Student: The target is a general odorant-binding protein 19d-like from Staphylinoidea beetles. Its site is mostly helical, with hydrophobic patches and some charged side chains.

The target sequence is MHYFTFVYVLVIATLASVQAEDNKVSKEKLREAAMIIVNDCKEKEGASDEDIAALKEHKLPKSEKGLCMIQCLYNTIKIMKDGKFNKAGAIEVSSQALKGDEAKLTKMKEVMNECEKEIGETTGCQVAKLITECIAKHGKEFGITIPHMKSM

The starting binder, a 70-residue minibinder, is DDDEIIEKIMKQIIKLILIFLLFYLFNDDEISDEIFERFSDQISKYLKMFAKVLRRRRRRRRRRRRRRRR

Predicted structure:
């Protein structure tokens, strides 16, 4: 049977207005849709407005609940599973993001292998921070810049 | 059948939105009109497929109701 959260229906409804005009989805509409999902994770994990403000400044939240919010997002796209780094899911996300660039994808798979070694079986919301920092560290070798690194 | 297809499309749209969000939030400068355009194109394609499947499901449900009446 199909289980859809109310949030996913709201996201689709937000984007559906674009189709009536036969236009591409704008940056503003994508941001709105994304913020619906982020706010759902904020509410579920009890994160604060300060944690949201950090994301808008391209920084990781410093609070534990803010990192739990990031874990919620990573769980949704399967970068994390059961409180742990999920290498297979991270590779799948990279495949979607780097479709058509096999050289970068191969290097990103190497990054995910290194991050699995560094993070291991560590569990909890802090893993969301470890994942972000590890990918940023090794991703620099491939010309990928992650602005949240301002505080790393 | 159509319900399963709709669910898969919705999940893919959510996934693409979150991947875009991660790039947008963490790649401030030169946000990548290329990256935006790629995700916008892919999401728009899935939204069009979503609309087509919904119209097909609606037509099939109306035809089933008409046949049951007479």
């Amino acid at each position: 049977m199909h289980y859809f959260t109310f949030v996913y229906v709201l996201v689709i409804a937000t984007l559906a207005s674009v189709q009536a005009e036969d236009n591409k989805v704008s940056k503003e509409k994508l941001r709105e849709a994304a913020m619906i999902i982020v706010n759902d994770c904020k509410e579920k994990e009890g994160a604060s407005d300060e944690d949201i403000a950090a994301l808008k400044e391209h920084k990781l939240p410093k609070s534990e609940k803010g990192l739990c919010m990031i874990q919620c997002l990573y769980n949704t796209i399967k970068i994390m599973k059961d409180g742990k780094f999920n290498k297979a899911g991270a590779i799948e996300v990279s495949s979607q993001a780097l479709k058509g660039d096999e050289a970068k994808l191969t290097k990103m798979k190497e990054v995910m292998n290194e991050c699995e070694k560094e993070i291991g079986e560590t569990t909890g919301c802090q893993v969301a921070k470890l994942i972000t920092e590890c990918i940023a560290k090794h991703g620099k070798e491939f010309g990928i810049t992650i602005p949240h690194m301002k505080s790393m | 059948d159509d319900d399963e297809i709709i669910e898969k499309i919705m999940k893919q749209i959510i996934k693409l939105i979150l991947i875009f969000l991660l790039f947008y939030l963490f790649n401030d400068d030169e946000i990548s009109d290329e990256i935006f355009e790629r995700f916008s194109d892919q999401i728009s394609k899935y939204l069009k497929m979503f609309a087509k499947v919904l119209r097909r499901r609606r037509r099939r449900r109306r035809r089933r109701r008409r046949r049951r009446r007479r």

How do they fit together?

Tutor: The binder's first helix lies against target residues including Tyr8, Ile37 and Ile77, while its second covers the stretch from Lys24 to Leu30. All structures and outcomes here are model predictions, untested by experiment. Each mutant changes the binder and is compared with the current lead, initially the starting design.

Student: What happens with E7Q and K48F? Glu7 hydrogen-bonds to target His2, and Lys48 only grazes target Gln19 and Asp22.

Tutor: The pair is predicted to be tolerated, and the current lead stays. Gln7 brushes target Phe4, while Phe48 finds no steady partner. The His2 hydrogen bond seems dispensable.

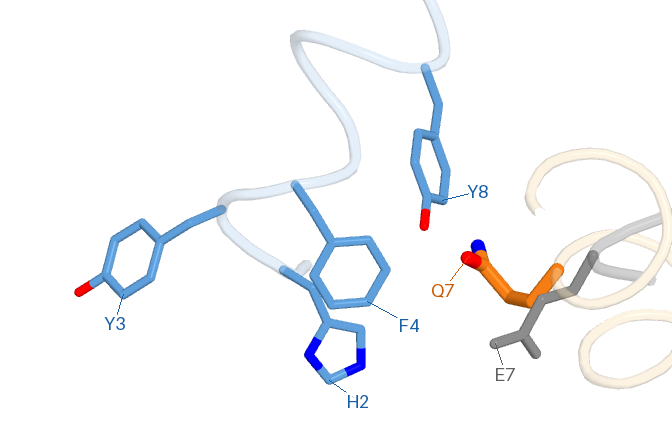
E7Q near target His2 and Phe4, with the old side chain gray, the new one orange and target residues blue. The close-ups each come from a single predicted structure, whose polar contacts are dashed; the description keeps to bonds found in a majority of the models.

Student: And I43T with L47G? Ile43 rests on target Leu30; Leu47 touches target Leu15 and Gln19, also bonding to the latter through its backbone.

Tutor: Predicted binding is weaker, with no reliable pose, so neither is kept. Both remove hydrophobic surface, and glycine may also loosen the second helix.

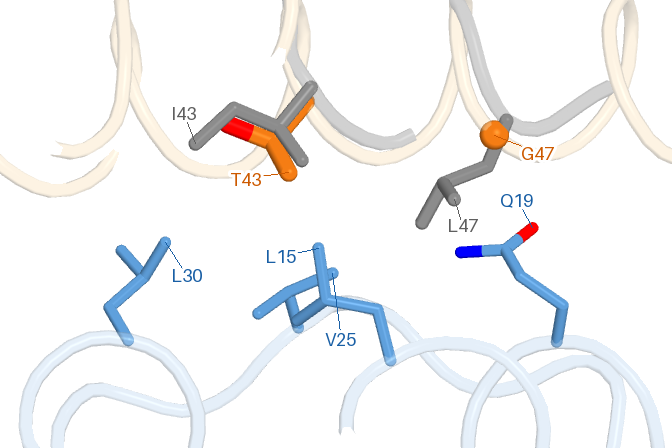
I43T and L47G with target Leu15, Gln19 and Leu30.

Student: What about E4I and M10L? Glu4 has no steady partner, and Met10 lies against target Tyr8 and Ile12.

Tutor: The predicted effect is neutral, so both are dropped. Ile4 makes no lasting contact, and Leu10 covers the same two residues, as suits a similarly sized hydrophobic replacement.

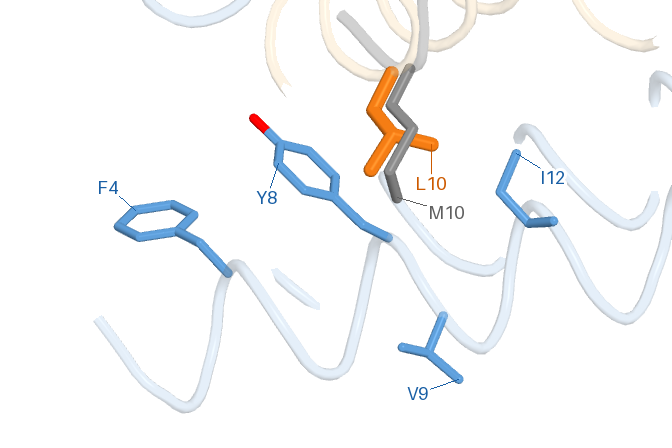
M10L beside target Tyr8 and Ile12.

Student: Consider D3E and Y24L. Asp3 has no lasting target contact, while Tyr24 leans on target Arg31 and hydrogen-bonds to it.

Tutor: The modelled interaction is about as strong, leaving the current lead in place. Glu3 stays unengaged. Leu24 gives up Arg31 and takes over Leu25's backbone hydrogen bond to target His58, so Arg31 appears optional.

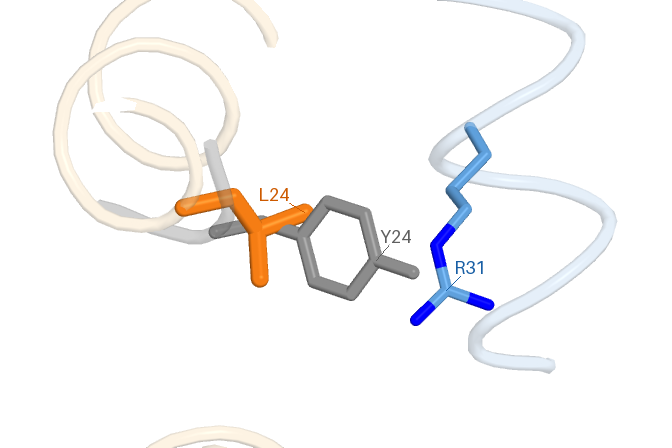
Y24L near target Arg31.

Student: How about L18Y with L25R? Leu18 sits among target Ile37, Thr76 and Ile77. Leu25 touches target Leu55, and its backbone bonds to target His58.

Tutor: They are expected to reduce affinity and are discarded. No dependable pose emerges. Tyrosine may crowd its site, or arginine's charge may suit Leu55 poorly.

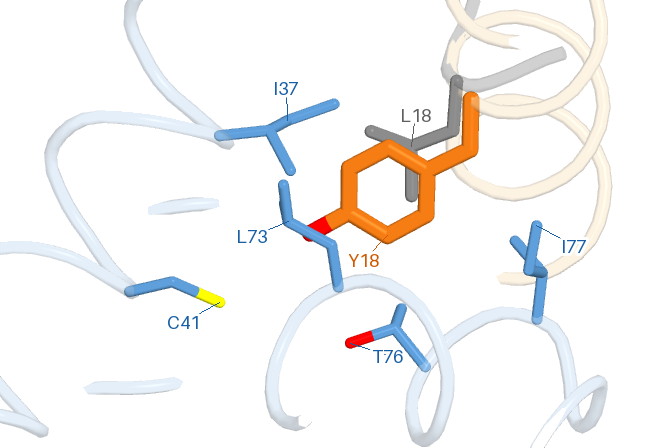
L18Y among target Ile37, Thr76 and Ile77.

Student: What if E7W replaces the glutamate bonded to target His2, and L25V shortens the leucine by target Leu55 and His58?

Tutor: Predicted binding hardly moves, and neither is retained. Trp7 meets target Tyr8, and Val25 only skims His58. Binder Phe26 picks up Leu55, possibly compensating.

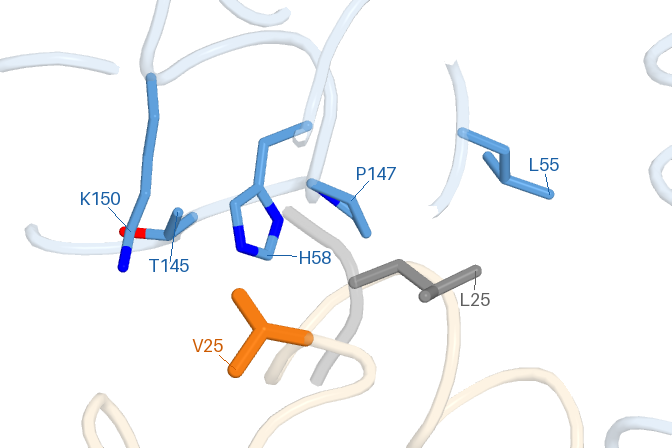
L25V near target Leu55 and His58.

Student: And M10E with F36Y? Met10 covers target Tyr8 and Ile12; Phe36 covers target Ser26, Lys27 and Leu30.

Tutor: These are predicted to be tolerated, without displacing the current lead. Glu10 keeps only Tyr8. Tyr36 preserves the ring's contacts and adds a hydrogen bond to the backbone of target Val25, with no net benefit for the pair.

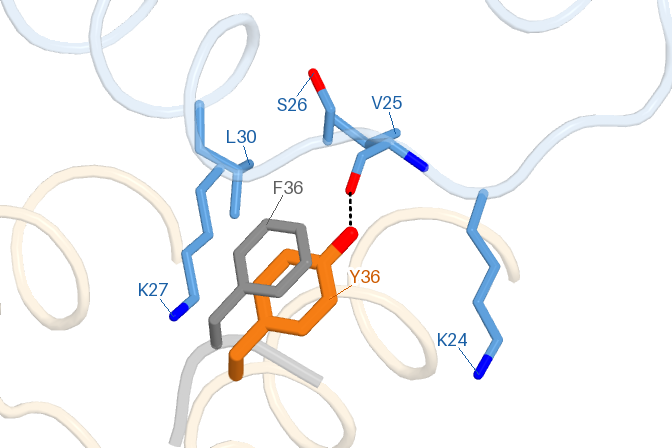
F36Y with target Val25, Ser26, Lys27 and Leu30.

Student: What of F20Y and R38W? Phe20 touches target Leu30, and Arg38 hydrogen-bonds to the backbone of target Ala97.

Tutor: The modelled interaction gets stronger, and this mutant becomes the current lead. Tyr20 stays on Leu30, Trp38 settles against target Met149, and binder Tyr24 gains a hydrogen bond to the backbone of target Lys56. The broad indole may bury more nonpolar surface, though neither mutation is tested alone.

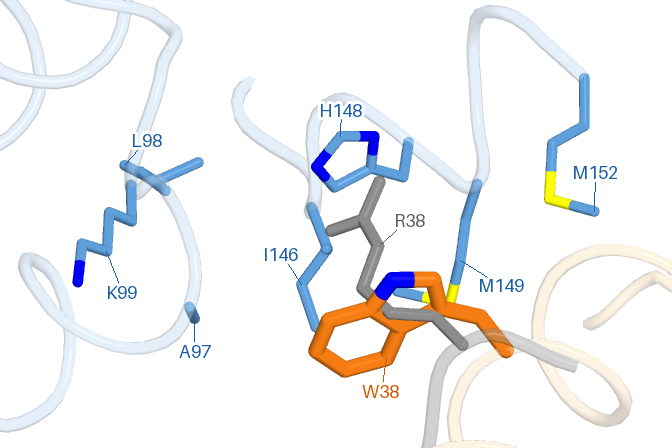
R38W near target Ala97 and Met149.

Student: How do L22P and W38F fare? Leu22 lies against target Tyr74, and Trp38 against target Met149.

Tutor: The predicted effect is strongly negative, so both are rejected. Pro22 scarcely reaches Tyr74, and Phe38 just grazes target Ala97. Proline lacks the backbone NH a helix needs, making it the likelier culprit, although the smaller ring may contribute.

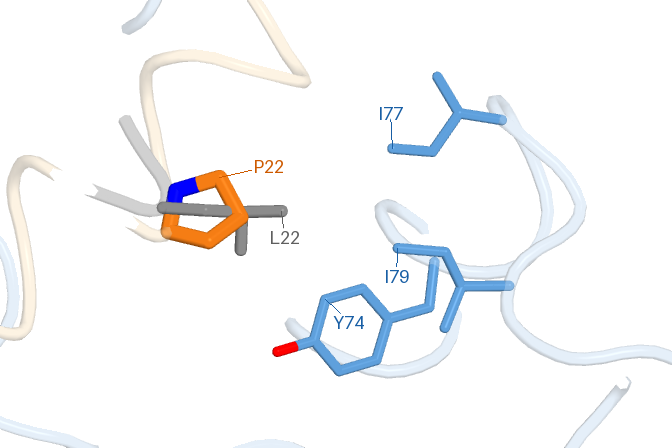
L22P near target Tyr74 and Ile77.

Student: Take I14V and L21Y. Ile14 contacts target Tyr8, Val11 and Ile37, while Leu21 now only brushes target Val38 and Leu73.

Tutor: This combination is expected to enhance affinity, and both carry forward. Val14 keeps all three partners, while Tyr21 spreads across target Arg31, Ala34, Met35 and Val38. Binder Leu18 also gains target Leu73. The ring plausibly fills space that leucine leaves empty, but valine may share the credit.

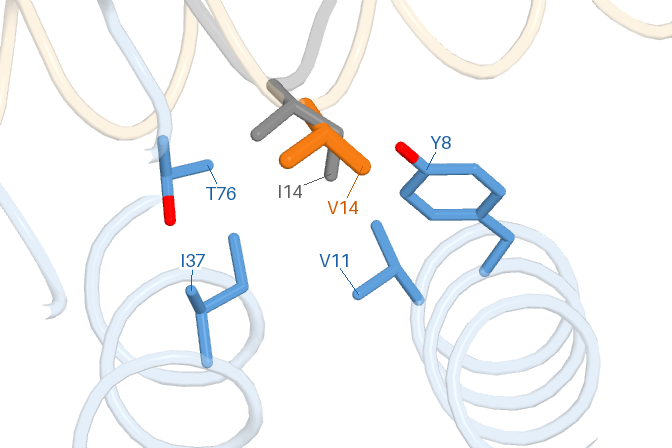
I14V with target Tyr8, Val11 and Ile37.

Student: What about I17V and D29G? Ile17 touches target Ala33, Ala34 and Ile37; Asp29, in the binder's loop, has no steady partner.

Tutor: Predicted binding is stronger, making this the current lead. Val17 retains those contacts and adds target Leu15, while Gly29 lightly touches target His58. A smaller side chain may seat the helix better, or glycine may ease the turn.

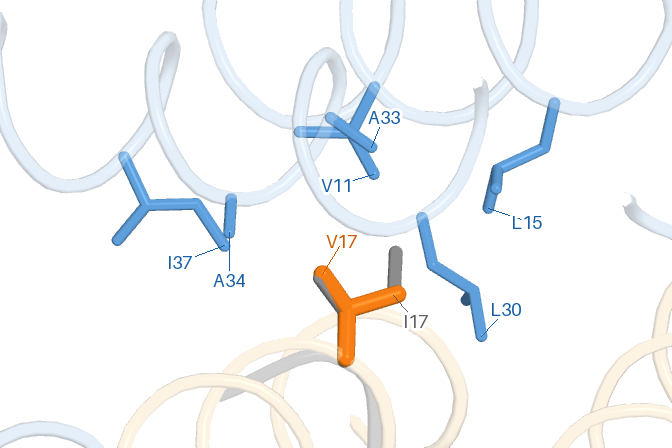
I17V with target Leu15, Ala33, Ala34 and Ile37.

Student: And I19T with F23A? Ile19 meets target Ile77 and Val93, and Phe23 meets target Ala97.

Tutor: Expected affinity is about the same, so neither is adopted. Thr19 keeps only Val93, and Ala23 loses steady contact. Binder Leu22 gains target Leu73, and binder Phe26 gains target Leu55 and Leu60, perhaps offsetting the losses.

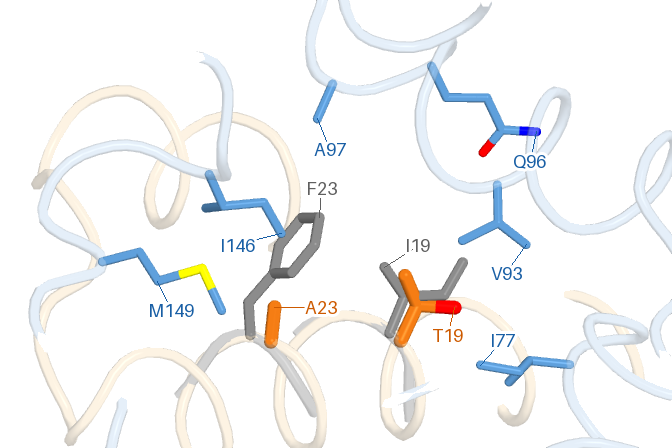
I19T and F23A near target Ile77, Val93 and Ala97.

Student: Suppose M10E comes with L22I. Met10 still touches target Tyr8 and Ile12, and Leu22 target Tyr74.

Tutor: Both are predicted to be tolerated, and the current lead stands. Glu10 keeps both partners, presumably through its methylene groups. Ile22 holds Tyr74 and adds target Ile77, so another aliphatic residue seems to fit.

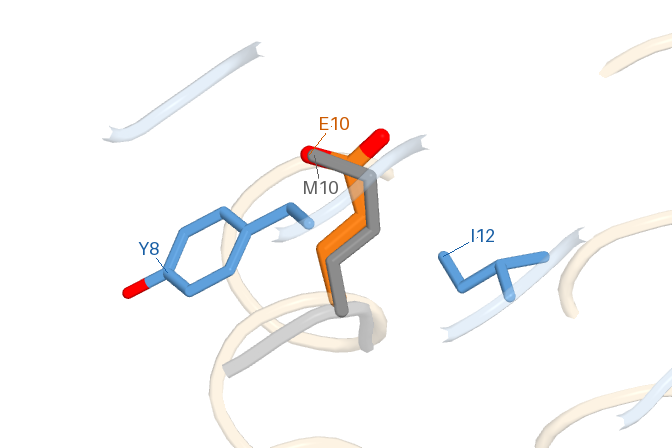
M10E beside target Tyr8 and Ile12.

Student: What do L16F and N27D do? Leu16 skims target Gln96, and Asn27 now has no steady contact.

Tutor: The modelled interaction gets weaker, and they are dropped. Phe16 still only skims Gln96, and Asp27 brushes target His58, Pro147 and His148. Binder Phe26 loses target Thr132 and binder Leu47 loses target Leu15, but the mutated residues' own contacts do not explain the decline.

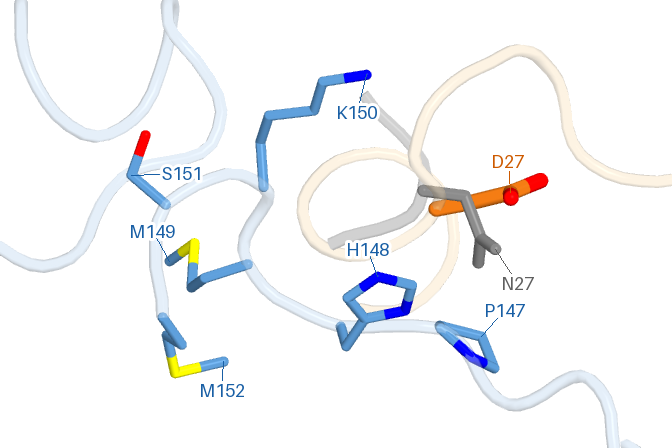
N27D near target Pro147 and His148.

Student: How about L18Y with F36D? Leu18 nestles among target Ile37, Leu73, Thr76 and Ile77; Phe36 spans target Ser26, Lys27 and Leu30.

Tutor: This mutant is predicted to be severely damaging and is discarded. Tyr18 keeps its neighbours, but Asp36 holds only Lys27. The pose shifts, pulling binder Val14 off Ile37 and binder Val17 off target Leu15. Tyrosine may wedge the surfaces apart, while aspartate cannot replace a ring's hydrophobic cover.

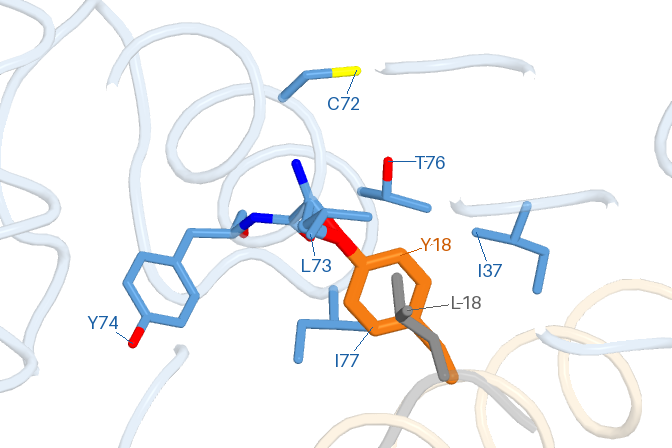
L18Y among target Ile37, Leu73, Thr76 and Ile77.

Student: And M10E paired with R66G? Met10 rests on target Tyr8 and Ile12, while Arg66 has no lasting partner.

Tutor: The predicted effect is negligible, so the current lead remains. Glu10 maintains both contacts, and Gly66 makes no steady ones. Position 10 may be exposed enough to accommodate a charge.

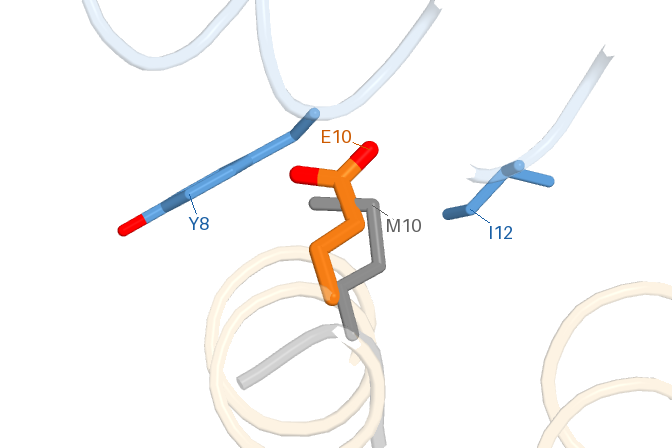
M10E with target Tyr8 and Ile12.

Student: What happens with F23E and W38Y? Phe23 touches target Ala97, and Trp38 now lies on target Gln96.

Tutor: Predicted binding is similar, and neither carries forward. Glu23 disengages, again suggesting that Phe23 contributes little. Tyr38 hydrogen-bonds to Gln96 and leans on target Lys99, apparently an adequate substitute for tryptophan.

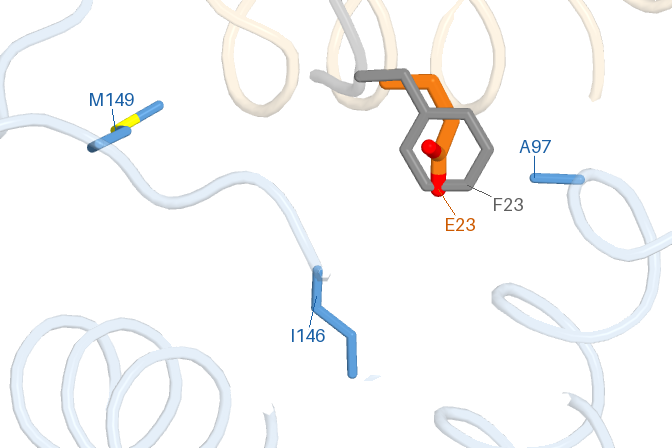
F23E near target Ala97 and Met149.

Student: Consider L25V and E37D. Leu25 contacts target Leu55 and His58, and Glu37 forms a salt bridge with target Lys24.

Tutor: Little change in affinity is expected, so both are left behind. Val25 preserves the Leu55 contact and the backbone bond to His58. The shorter Asp37 hardly reaches Lys24, suggesting that this bridge matters little.

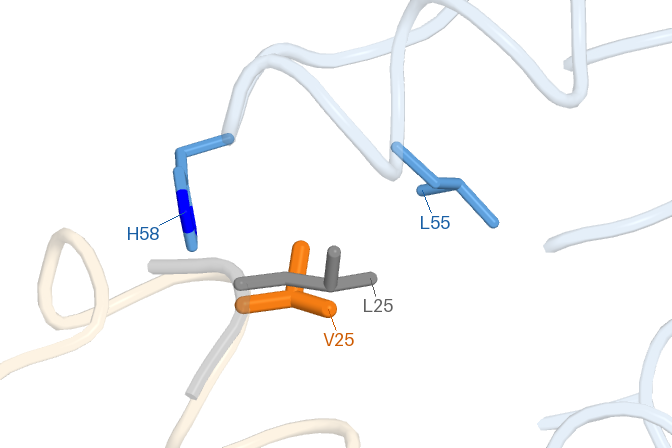
L25V with target Leu55 and His58.

Student: What about F26M and S40L? Phe26 touches target Thr132, and Ser40 hydrogen-bonds to the backbone of target Val25.

Tutor: The modelled interaction is essentially unchanged, and the current lead stays. Met26 meets target Ile135, and Leu40 rests on target Val18 and Ser26. Binder Glu37 swaps its salt bridge for a hydrogen bond to target Asn23. The gains and losses seem to balance.

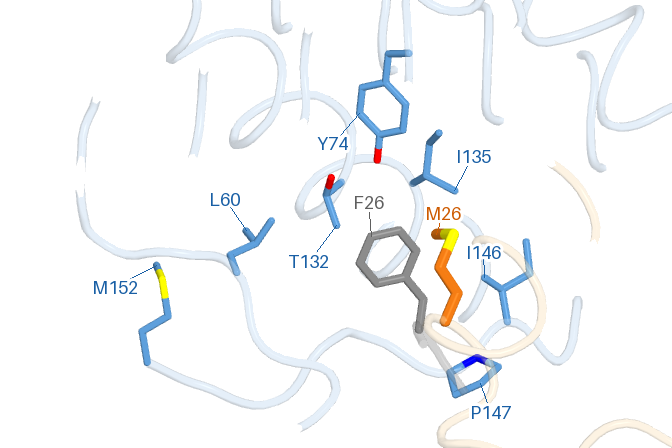
F26M near target Thr132 and Ile135.

Student: Which design comes out best overall?

Tutor: The one carrying I14V, I17V, F20Y, L21Y, D29G and R38W. Its predicted binding is much stronger than the starting design's, and its interface is modelled with confidence.

Its sequence is DDDEIIEKIMKQIVKLVLIYYLFYLFNDGEISDEIFEWFSDQISKYLKMFAKVLRRRRRRRRRRRRRRRR

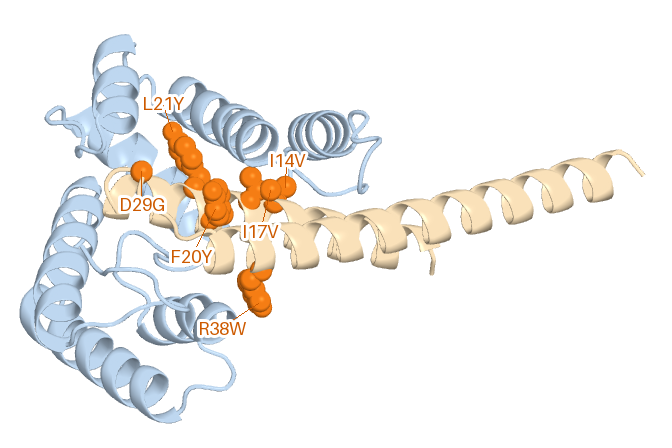
The final complex, with the target pale blue, the binder pale orange and the side chains that differ from the start as orange spheres.

Student: So what does this target want from a binder?

Tutor: The predictions favor compact aliphatic residues along the first helix: Val14 and Val17 around target Ile37, Leu18 against target Leu73, Thr76 and Ile77, and leucine or isoleucine at 22 against target Tyr74. Aromatics suit the surrounding positions: Tyr20 on target Leu30, Tyr21 across target Ala34, Met35 and Val38, and tryptophan or tyrosine at 38 by target Gln96. On the second helix, they favor a ring at 36 and hydrophobic Ile43 and Leu47, covering target Leu30 and Leu15. Binder positions 7, 10 and 23 are permissive.

Since the mutations come in pairs, individual blame is uncertain. Still, the predictions argue against proline at 22, tyrosine at 18, charge at 25 or 36, combining L16F with N27D, and shrinking 43 and 47 together.